# Mutating a minibinder against 7-carboxy-7-deazaguanine synthase

The starting design is a 63-residue minibinder that lays its first strand alongside a strand of the target, 7-carboxy-7-deazaguanine synthase. All structures and effects here are predicted, and none rests on a binding measurement.

Target sequence: MPSWSRSRATGRGTSAWTGGEPLAQPNCLKLLEQLCDAGYEVSLETSGALDVSGVDGRVSKVVDLKTPGSGEVGRNLYANLDHLTPNDQVKFVICSREDYDWAVSKLIEYRLEQRAGEVLFSPSHGQVVPRELAEWIVADNLPVRFQLQLHKILWNDEPGH

Starting binder: QKKAYIEIFADLYVDEDEDGDPFAVVEVEVTYDEDGEERVRKYKVTVPVGEGWEALEQLAKLL

Predicted structure:
């Protein structure tokens, strides 16, 4: 049974919608607009498989670009990259060195650092060593950020959860 | 202290100062519940380029 993603809102704080696919929910776009109207800083995390063009321009979009190692690379809707702004981010979850090389090729092919405000590489929990990914990024001088979900390391670091 | 941590994200990246010299940046965003209110705290630390991972580990120990 699908469930809505939790949205964080703290007045002028950050609001994020994560878990499940929020764009599949019937009232998602309206809720995002209402949060922005109320003065919240709003972000939306999305799988990248559904069209983002209808999302309110004030919403910071974090759009996944699925790697081959995810098994979902065929679901990417590359047309979404045409709707990125400096307020948006593209996120790769890296499962292996092969995924890293693939992600670098997409960074170059689509010039993602010019389309989005940030490009994020995150290690797939339990599949790639976080330090190694961070070191690859630095060694290659990539215009990306290494992002670690530290709560998964501190509280829930077992593979296959 | 009535804090319950919800989420902690850490970003590590390289930036340049006004002279073009590189340095590493670690940014941490902590989301926590305090007495029924969700709060966000942000931290930023700059270190020499090769020390970024160690800085991230040290910040994690303080949380």
């Amino acid at each position: 049974m699908p469930s809505w993603s939790r949205s964080r809102a703290t007045g002028r704080g950050t609001s994020a919608w994560t878990g499940g696919e929020p764009l599949a929910q019937p009232n998602c776009l309206k809720l995002l607009e209402q949060l922005c109207d109320a003065g919240y800083e709003v972000s939306l995390e999305t799988s990248g498989a559904l069209d983002v063009s209808g999302v309110d321009g004030r919403v910071s979009k974090v759009v996944d670009l699925k790697t081959p190692g995810s098994g979902e690379v065929g679901r990417n809707l590359y047309a979404n990259l045409d709707h990125l702004t400096p307020n948006d981010q593209v996120k790769f979850v890296i499962c292996s060195r092969e995924d890293y090389d693939w992600a670098v090729s997409k960074l170059i092919e689509y010039r993602l650092e010019q389309r989005a405000g940030e490009v994020l590489f995150s290690p797939s929990h339990g599949q790639v060593v976080p330090r190694e990914l961070a070191e690859w990024i630095v060694a290659d001088n990539l215009p990306v950020r290494f992002q670690l979900q530290l709560h998964k390391i501190l509280w829930n670091d077992e593979p296959g959860h | 202290q009535k804090k319950a941590y919800i989420e902690i994200f850490a970003d590590l990246y390289v930036d340049e100062d006004e002279d073009g010299d590189p340095f590493a940046v670690v940014e941490v965003e902590v989301t926590y519940d305090e007495d029924g209110e969700e709060r966000v705290r942000k931290y930023k630390v700059t270190v020499p380029v090769g020390e970024g991972w160690e800085a991230l580990e040290q910040l994690a120990k303080l949380l």

Binder Ile8, Ala10 and Leu12 form backbone hydrogen bonds along the target stretch from Phe146 to His151. Binder Asp11 and Glu27 make salt bridges with target Arg145, while Tyr5 and Ile8 lean on target Trp155. From the binder's helix, Trp53 rests against target Pro130, Arg131 and Phe146, and Glu54 pairs with Arg131.

Each mutant is built on, and compared with, the best design so far, which I call the working design.

## A4R/K42F

This pair is predicted to bind better. Neither position, on the binder's first and third strands respectively, holds a lasting contact with the target before or after. The binder does settle differently, and its Tyr13 gains a hydrogen bond to target Arg145. The benefit may be indirect, and it can't be assigned to either mutation. Both are carried forward.

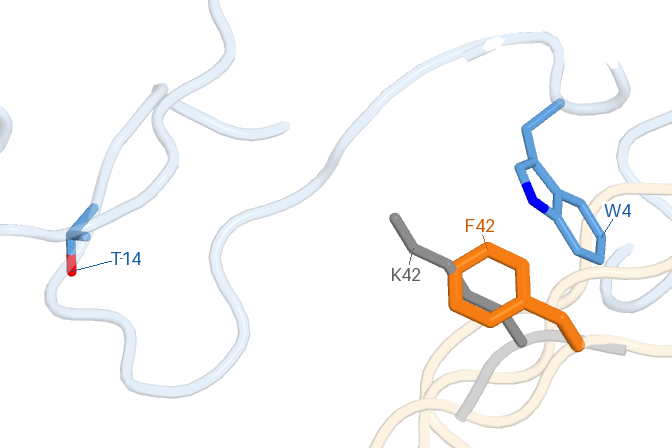
K42F near target Trp4 and Thr14, with the old side chain gray, the new one orange and target residues blue. Throughout, dashed lines are the polar contacts of just the one model drawn; the text goes by what most predictions agree on, which may be fewer bonds.

## F9I

The predicted effect of F9I is positive. Binder Phe9 lies against target Arg6, Gln147 and Gln149, and isoleucine keeps only the glutamines. Next door, binder Ile8 recovers a backbone hydrogen bond with target His151. Beta-branched residues favor extended backbones, so isoleucine may steady the strand pairing. F9I joins the working design.

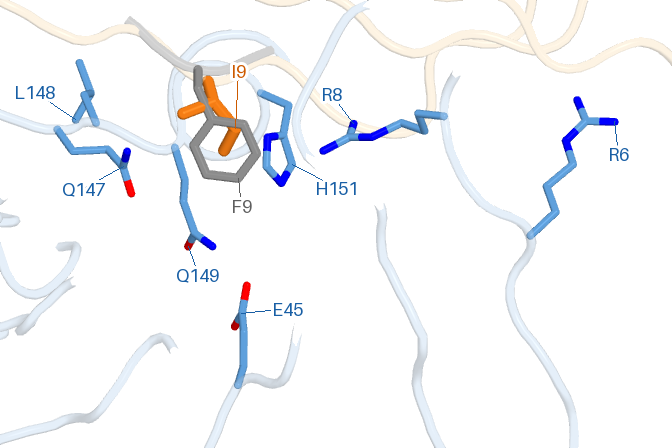
F9I with target Arg6, Gln147, Gln149 and His151.

## I8V

By the model, I8V leaves the binder about as likely to bind. Valine keeps the backbone bonds to target Leu150 and His151 and still touches both residues and Trp155. Binder Tyr5 also picks up target His161. Isoleucine's extra carbon seems dispensable on this hydrophobic patch, but with nothing gained, Ile8 stays.

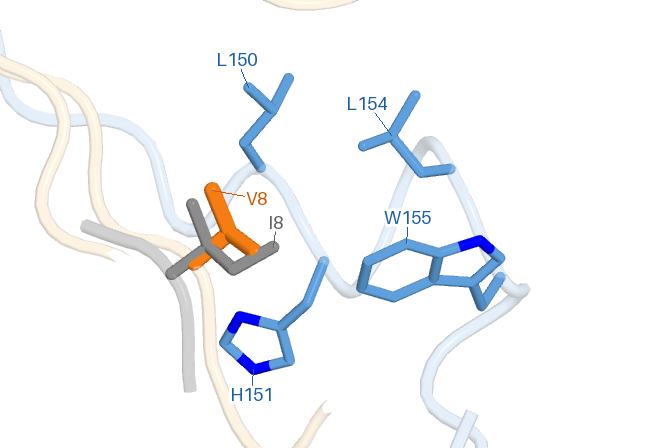
I8V beside target Leu150, His151, Leu154 and Trp155.

## D11E

D11E is predicted to be harmless, with no real gain. The longer acid keeps the salt bridge to target Arg145 and the hydrogen bond to Gln147, while the binder repositions and its Trp53 reaches target Ala134. Either carboxylate apparently serves these partners, and the working design keeps Asp11.

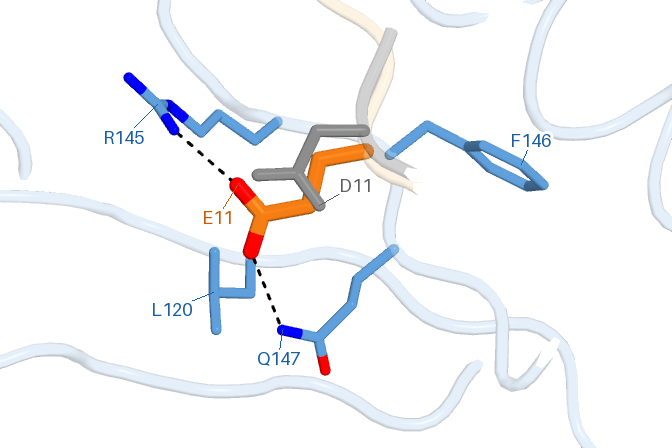
D11E with target Arg145, Phe146 and Gln147.

## E7A/I8L/I9V

This mutant is much less likely to bind, by the model. Binder Ala7 gives up glutamate's salt bridge to target Arg8 and only grazes His151. Leu8 loses the hydrogen bonds to target His151 and the contact with Trp155, and Val9 no longer reaches target Gln149. The binder also moves.

Weakening neighboring positions together probably loosens this end of the strand, though no single mutation can be blamed. All are discarded.

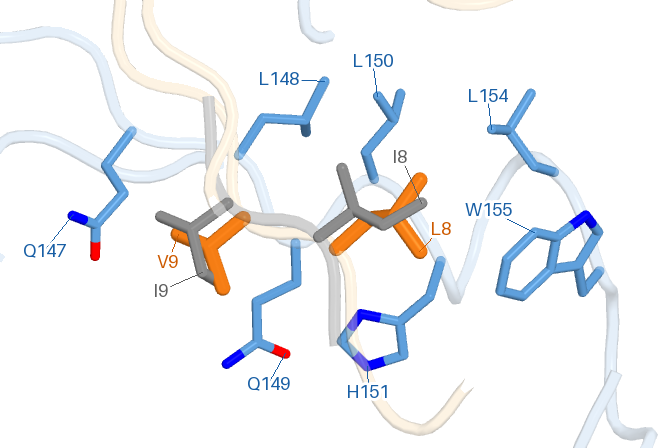
I8L and I9V facing target Gln147, Gln149, His151 and Trp155.

## I8Y/D11T

The predicted effect of I8Y/D11T is neutral. Binder Tyr8 keeps its backbone bond to target Leu150 and spreads over Leu154 and Trp155, but lets go of His151. Thr11 still touches target Gln147, without the former hydrogen bond or the Arg145 salt bridge.

As the binder resettles, its Val14 meets target Val138 and its Trp53 meets Ala134, while Tyr5, Glu7 and Ile9 lose some contact. New hydrophobic packing may offset the lost polar interactions. The working design is unchanged.

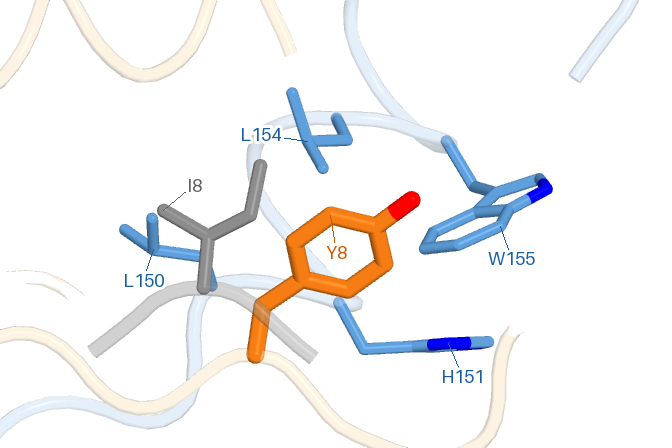
I8Y against target Leu150, His151, Leu154 and Trp155.

## L12I

L12I is predicted to boost binding. Both side chains rest on target Phe146, with the same backbone pairing, and binder Tyr13 actually loses its hydrogen bond to target Arg145. The contacts therefore don't explain the gain, although isoleucine's preference for strands could contribute. Ile12 is kept.

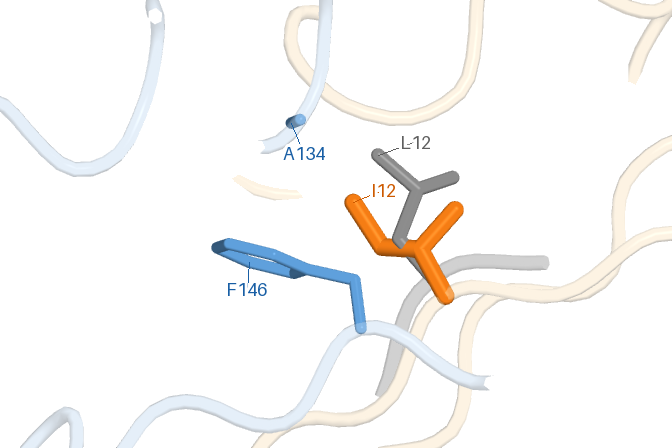
L12I near target Ala134 and Phe146.

## I8V/V14P/K44E

These mutations together are predicted to bind far worse. Binder Val8 keeps its hydrophobic contacts but loses the backbone-to-backbone bond with target His151. Pro14 newly touches target Val138 and Asn141, position 44 stays off the interface, and binder Glu57 gains a salt bridge to target Arg131.

Proline is a reasonable suspect despite its added contacts, because it lacks a backbone NH and fits poorly into most strands. The mutant is dropped.

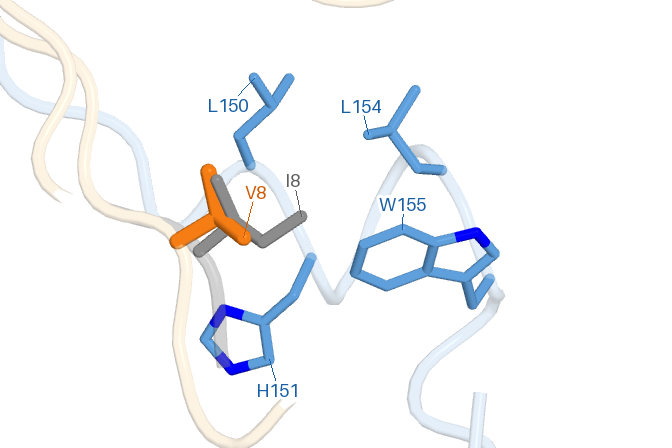
I8V from the triple mutant, with target Leu150, His151 and Trp155.

## I8V/V14P

I8V/V14P is predicted to be very harmful. The model can't place this binder reliably, so there are no new contacts to interpret. The damage evidently doesn't require K44E, and since I8V alone was tolerated earlier, suspicion falls on binder Pro14 or its combination with Val8. Neither is kept.

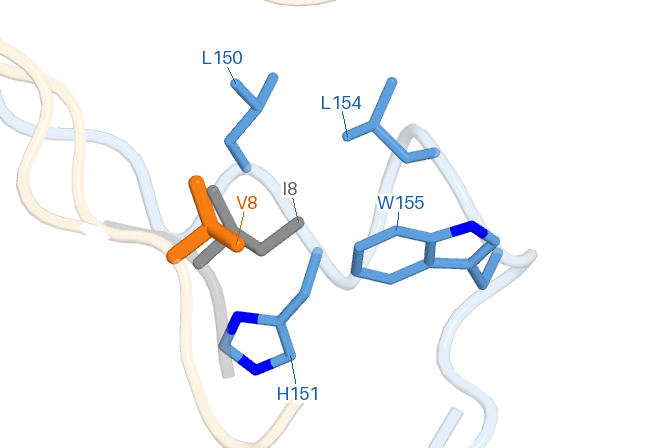
I8V from the double mutant, with target Leu150, His151 and Trp155.

## A10V

A10V is predicted to diminish binding sharply. Binder Ala10 sits in the middle of the paired strand, hydrogen bonded through its backbone to target Leu148 and touching Leu150. With valine, no trustworthy bound arrangement emerges.

My inference is that there is too little room for extra methyl groups here, however well valine suits strands in general. Ala10 stays.

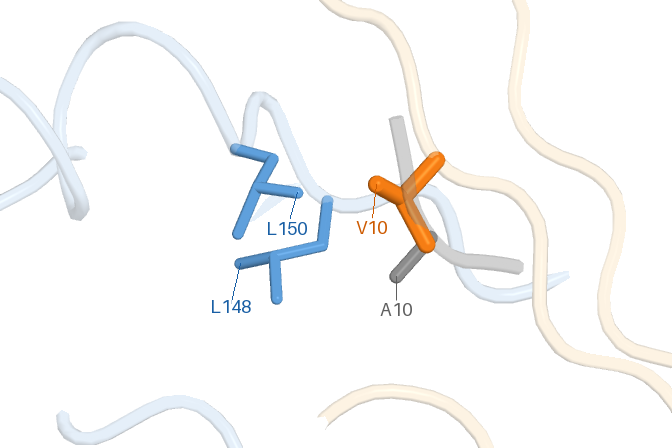
A10V beside target Leu148 and Leu150.

## D11E/G52M

The model finds this pair more likely to bind. Binder Glu11 preserves the interactions with target Arg145 and Gln147. In the binder's helix, Gly52 offers the target nothing, whereas methionine stretches across target Ala134, Glu135 and Val138. Binder Val49 also reaches Val138, and Trp53 trades target Leu148 for Ala134, though Glu54 loses its salt bridge to target Arg131.

Because D11E alone was neutral on an earlier design, Met52 is the likelier source of the gain. Its flexible, hydrophobic side chain suits the face of the target helix. Both mutations go forward.

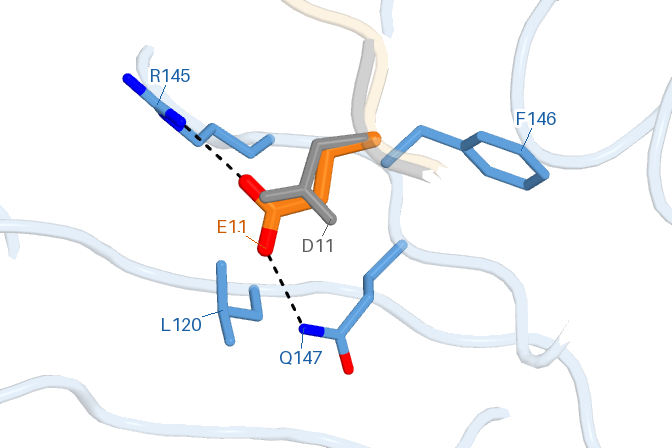
D11E from the double mutant, with target Leu120, Arg145 and Gln147.

## I6L/P22R/V45K

I6L/P22R/V45K is predicted to be helpful. Binder Ile6 only brushes target His151, and Leu6 loses even that. Position 45 stays clear of the target. On the binder's second strand, Arg22 makes a hydrogen bond to the backbone of target Val138, which Pro22 did not contact.

Arginine's long reach and donor groups suit an exposed backbone carbonyl, so this bond is a plausible contributor. The mutations aren't tested separately, and all enter the working design.

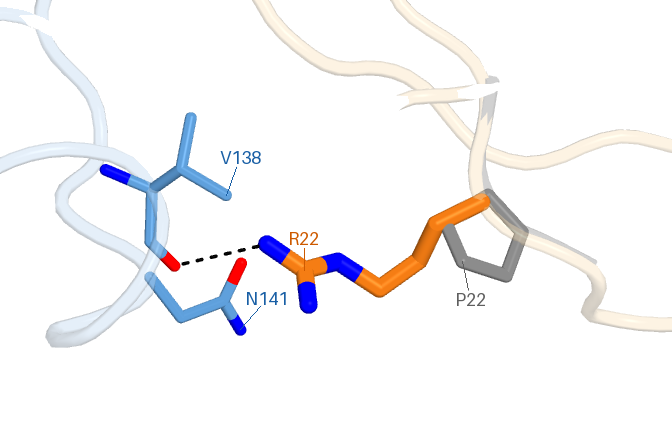
P22R near target Val138 and Asn141.

## Y13F

Y13F is predicted to bind about equally well. Either ring at binder position 13 lies against target Arg145. Tyrosine's hydrogen bond has already disappeared in an earlier step, so removing the hydroxyl probably costs little. Tyr13 is retained.

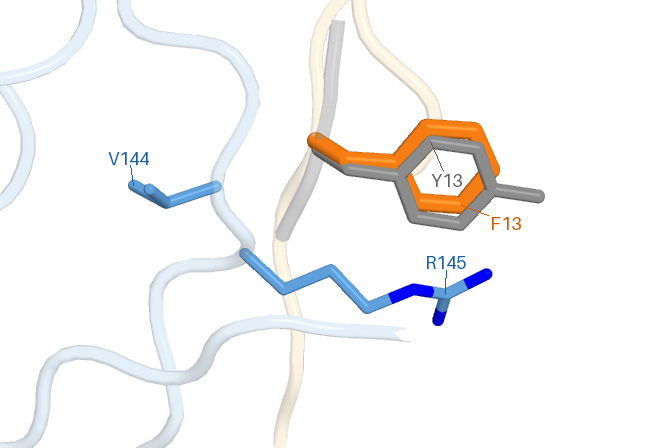
Y13F next to target Val144 and Arg145.

## I8V/V14P/K44E on the updated design

Here the predicted effect is negative, though milder than before. Binder Val8 keeps all of isoleucine's contacts, Pro14 presses on target Val138 where valine only skimmed it, and Glu44 makes marginal contact with target Trp4. The binder also shifts on the target.

With position 8 intact, the result again points toward a backbone penalty from proline. The working design stands.

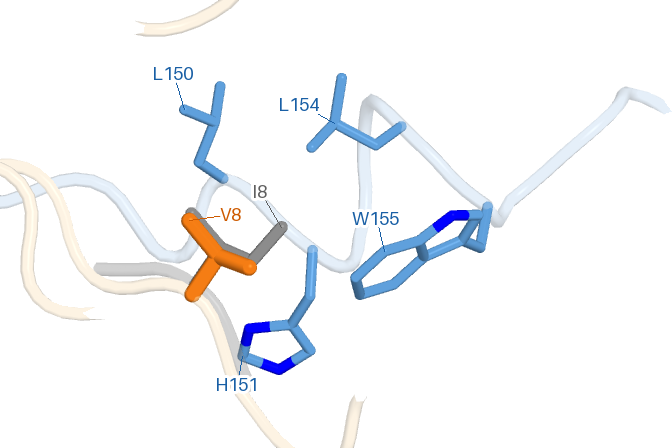
I8V in the updated design, with target Leu150, His151 and Trp155.

## V14P/K44E

This mutant is predicted to bind worse. Again binder Pro14 sits more firmly on target Val138, and Glu44 just brushes target Trp4. Since Ile8 is untouched, I8V isn't needed for the loss. Closer contact with Val138 apparently can't make up for the cost, and the pair is set aside.

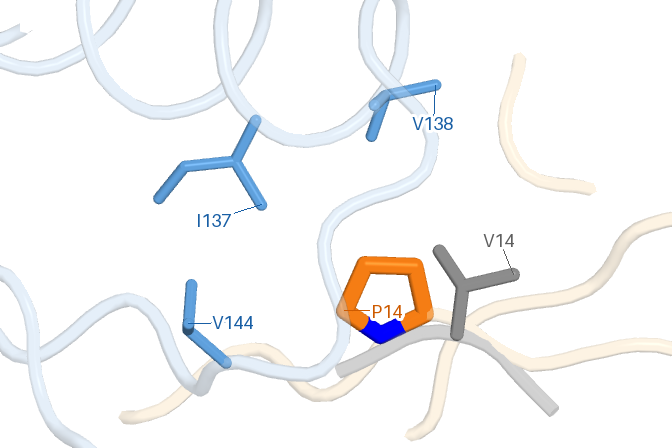
V14P beside target Ile137, Val138 and Val144.

## F23I/T31V

The model sees essentially no change in the likelihood of binding for F23I/T31V. Both sit on the binder's second strand. Position 23 stays away from the target, and Val31 gains only a glancing contact with target Arg8. Strand-friendly residues seem to add little this far from the main interface, and neither is adopted.

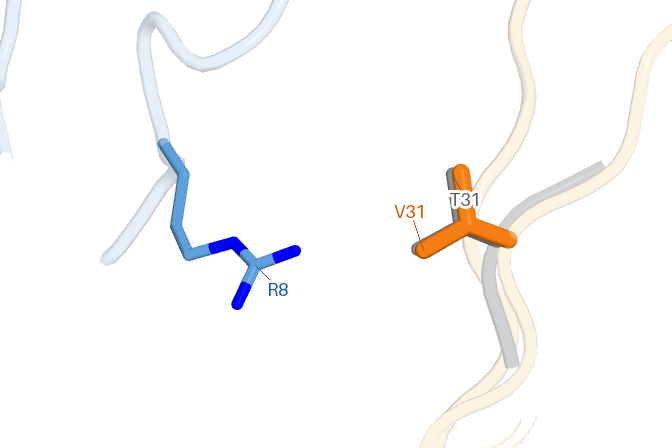
T31V from the double mutant, near target Arg8.

## T31V

On its own, T31V is predicted to be neither helpful nor harmful. Neither threonine nor the similarly shaped valine holds a contact with the target. This suggests the previous pair wasn't hiding large opposing effects. Binder Thr31 stays.

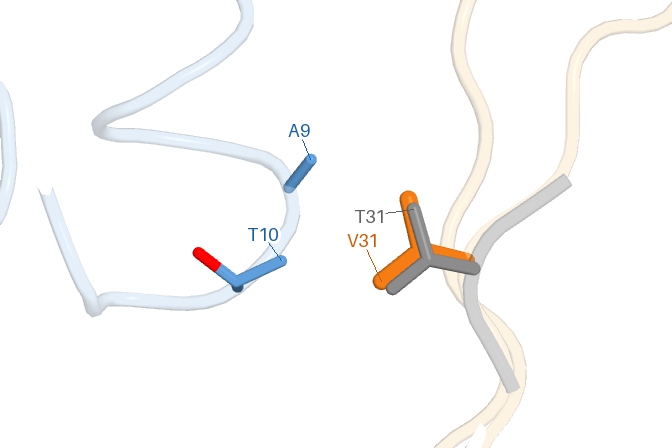
T31V with target Ala9 and Thr10.

## K44E

K44E alone has a neutral predicted effect. Binder position 44 doesn't engage the target with either charge, and lysine is retained. With both K44E and I8V tolerated singly, V14P is the best explanation for the losses in every mutant containing it.

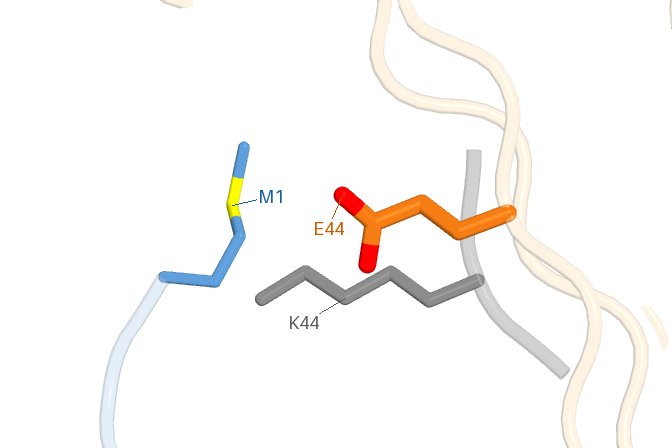
K44E with target Met1.

## What the predictions favor against this target

The best design carries A4R/I6L/F9I/D11E/L12I/P22R/K42F/V45K/G52M. It is predicted to bind far better than the start, with a confidently modelled interface.

Final binder: QKKRYLEIIAEIYVDEDEDGDRFAVVEVEVTYDEDGEERVRFYKKTVPVGEMWEALEQLAKLL

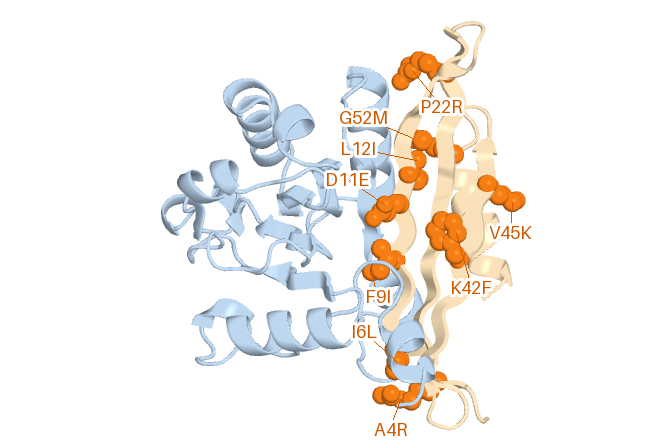
The final complex, with the target pale blue, the binder pale orange and side chains that differ from the start as orange spheres.

The predictions favor a binder strand paired with target Phe146 through His151, using the backbones of positions 8, 10 and 12. Position 8 suits isoleucine or valine against target Leu150 and Trp155, with binder Tyr5 also covering Trp155. Isoleucine is preferred at 9, over target Gln147 and Gln149, and at 12, over Phe146. Between them, position 10 favors the small alanine.

Target Arg145 is met by acids at binder positions 11 and 27 and an aromatic ring at 13. Aspartate and glutamate both serve at 11, although Glu11 ends up near the like charge of target Glu118. Threonine is tolerated there alongside I8Y.

The other main surface is the target helix from Pro130 to Val138. The best design covers it with hydrophobic Val49, Met52 and Trp53, flanked by Arg22 bonding to the target backbone and Glu54, which again pairs with target Arg131.

The models argue against valine at binder position 10, proline at 14, and making E7A, I8L and I9V together. The substitutions tried at 23, 31 and 44 offer no predicted gain.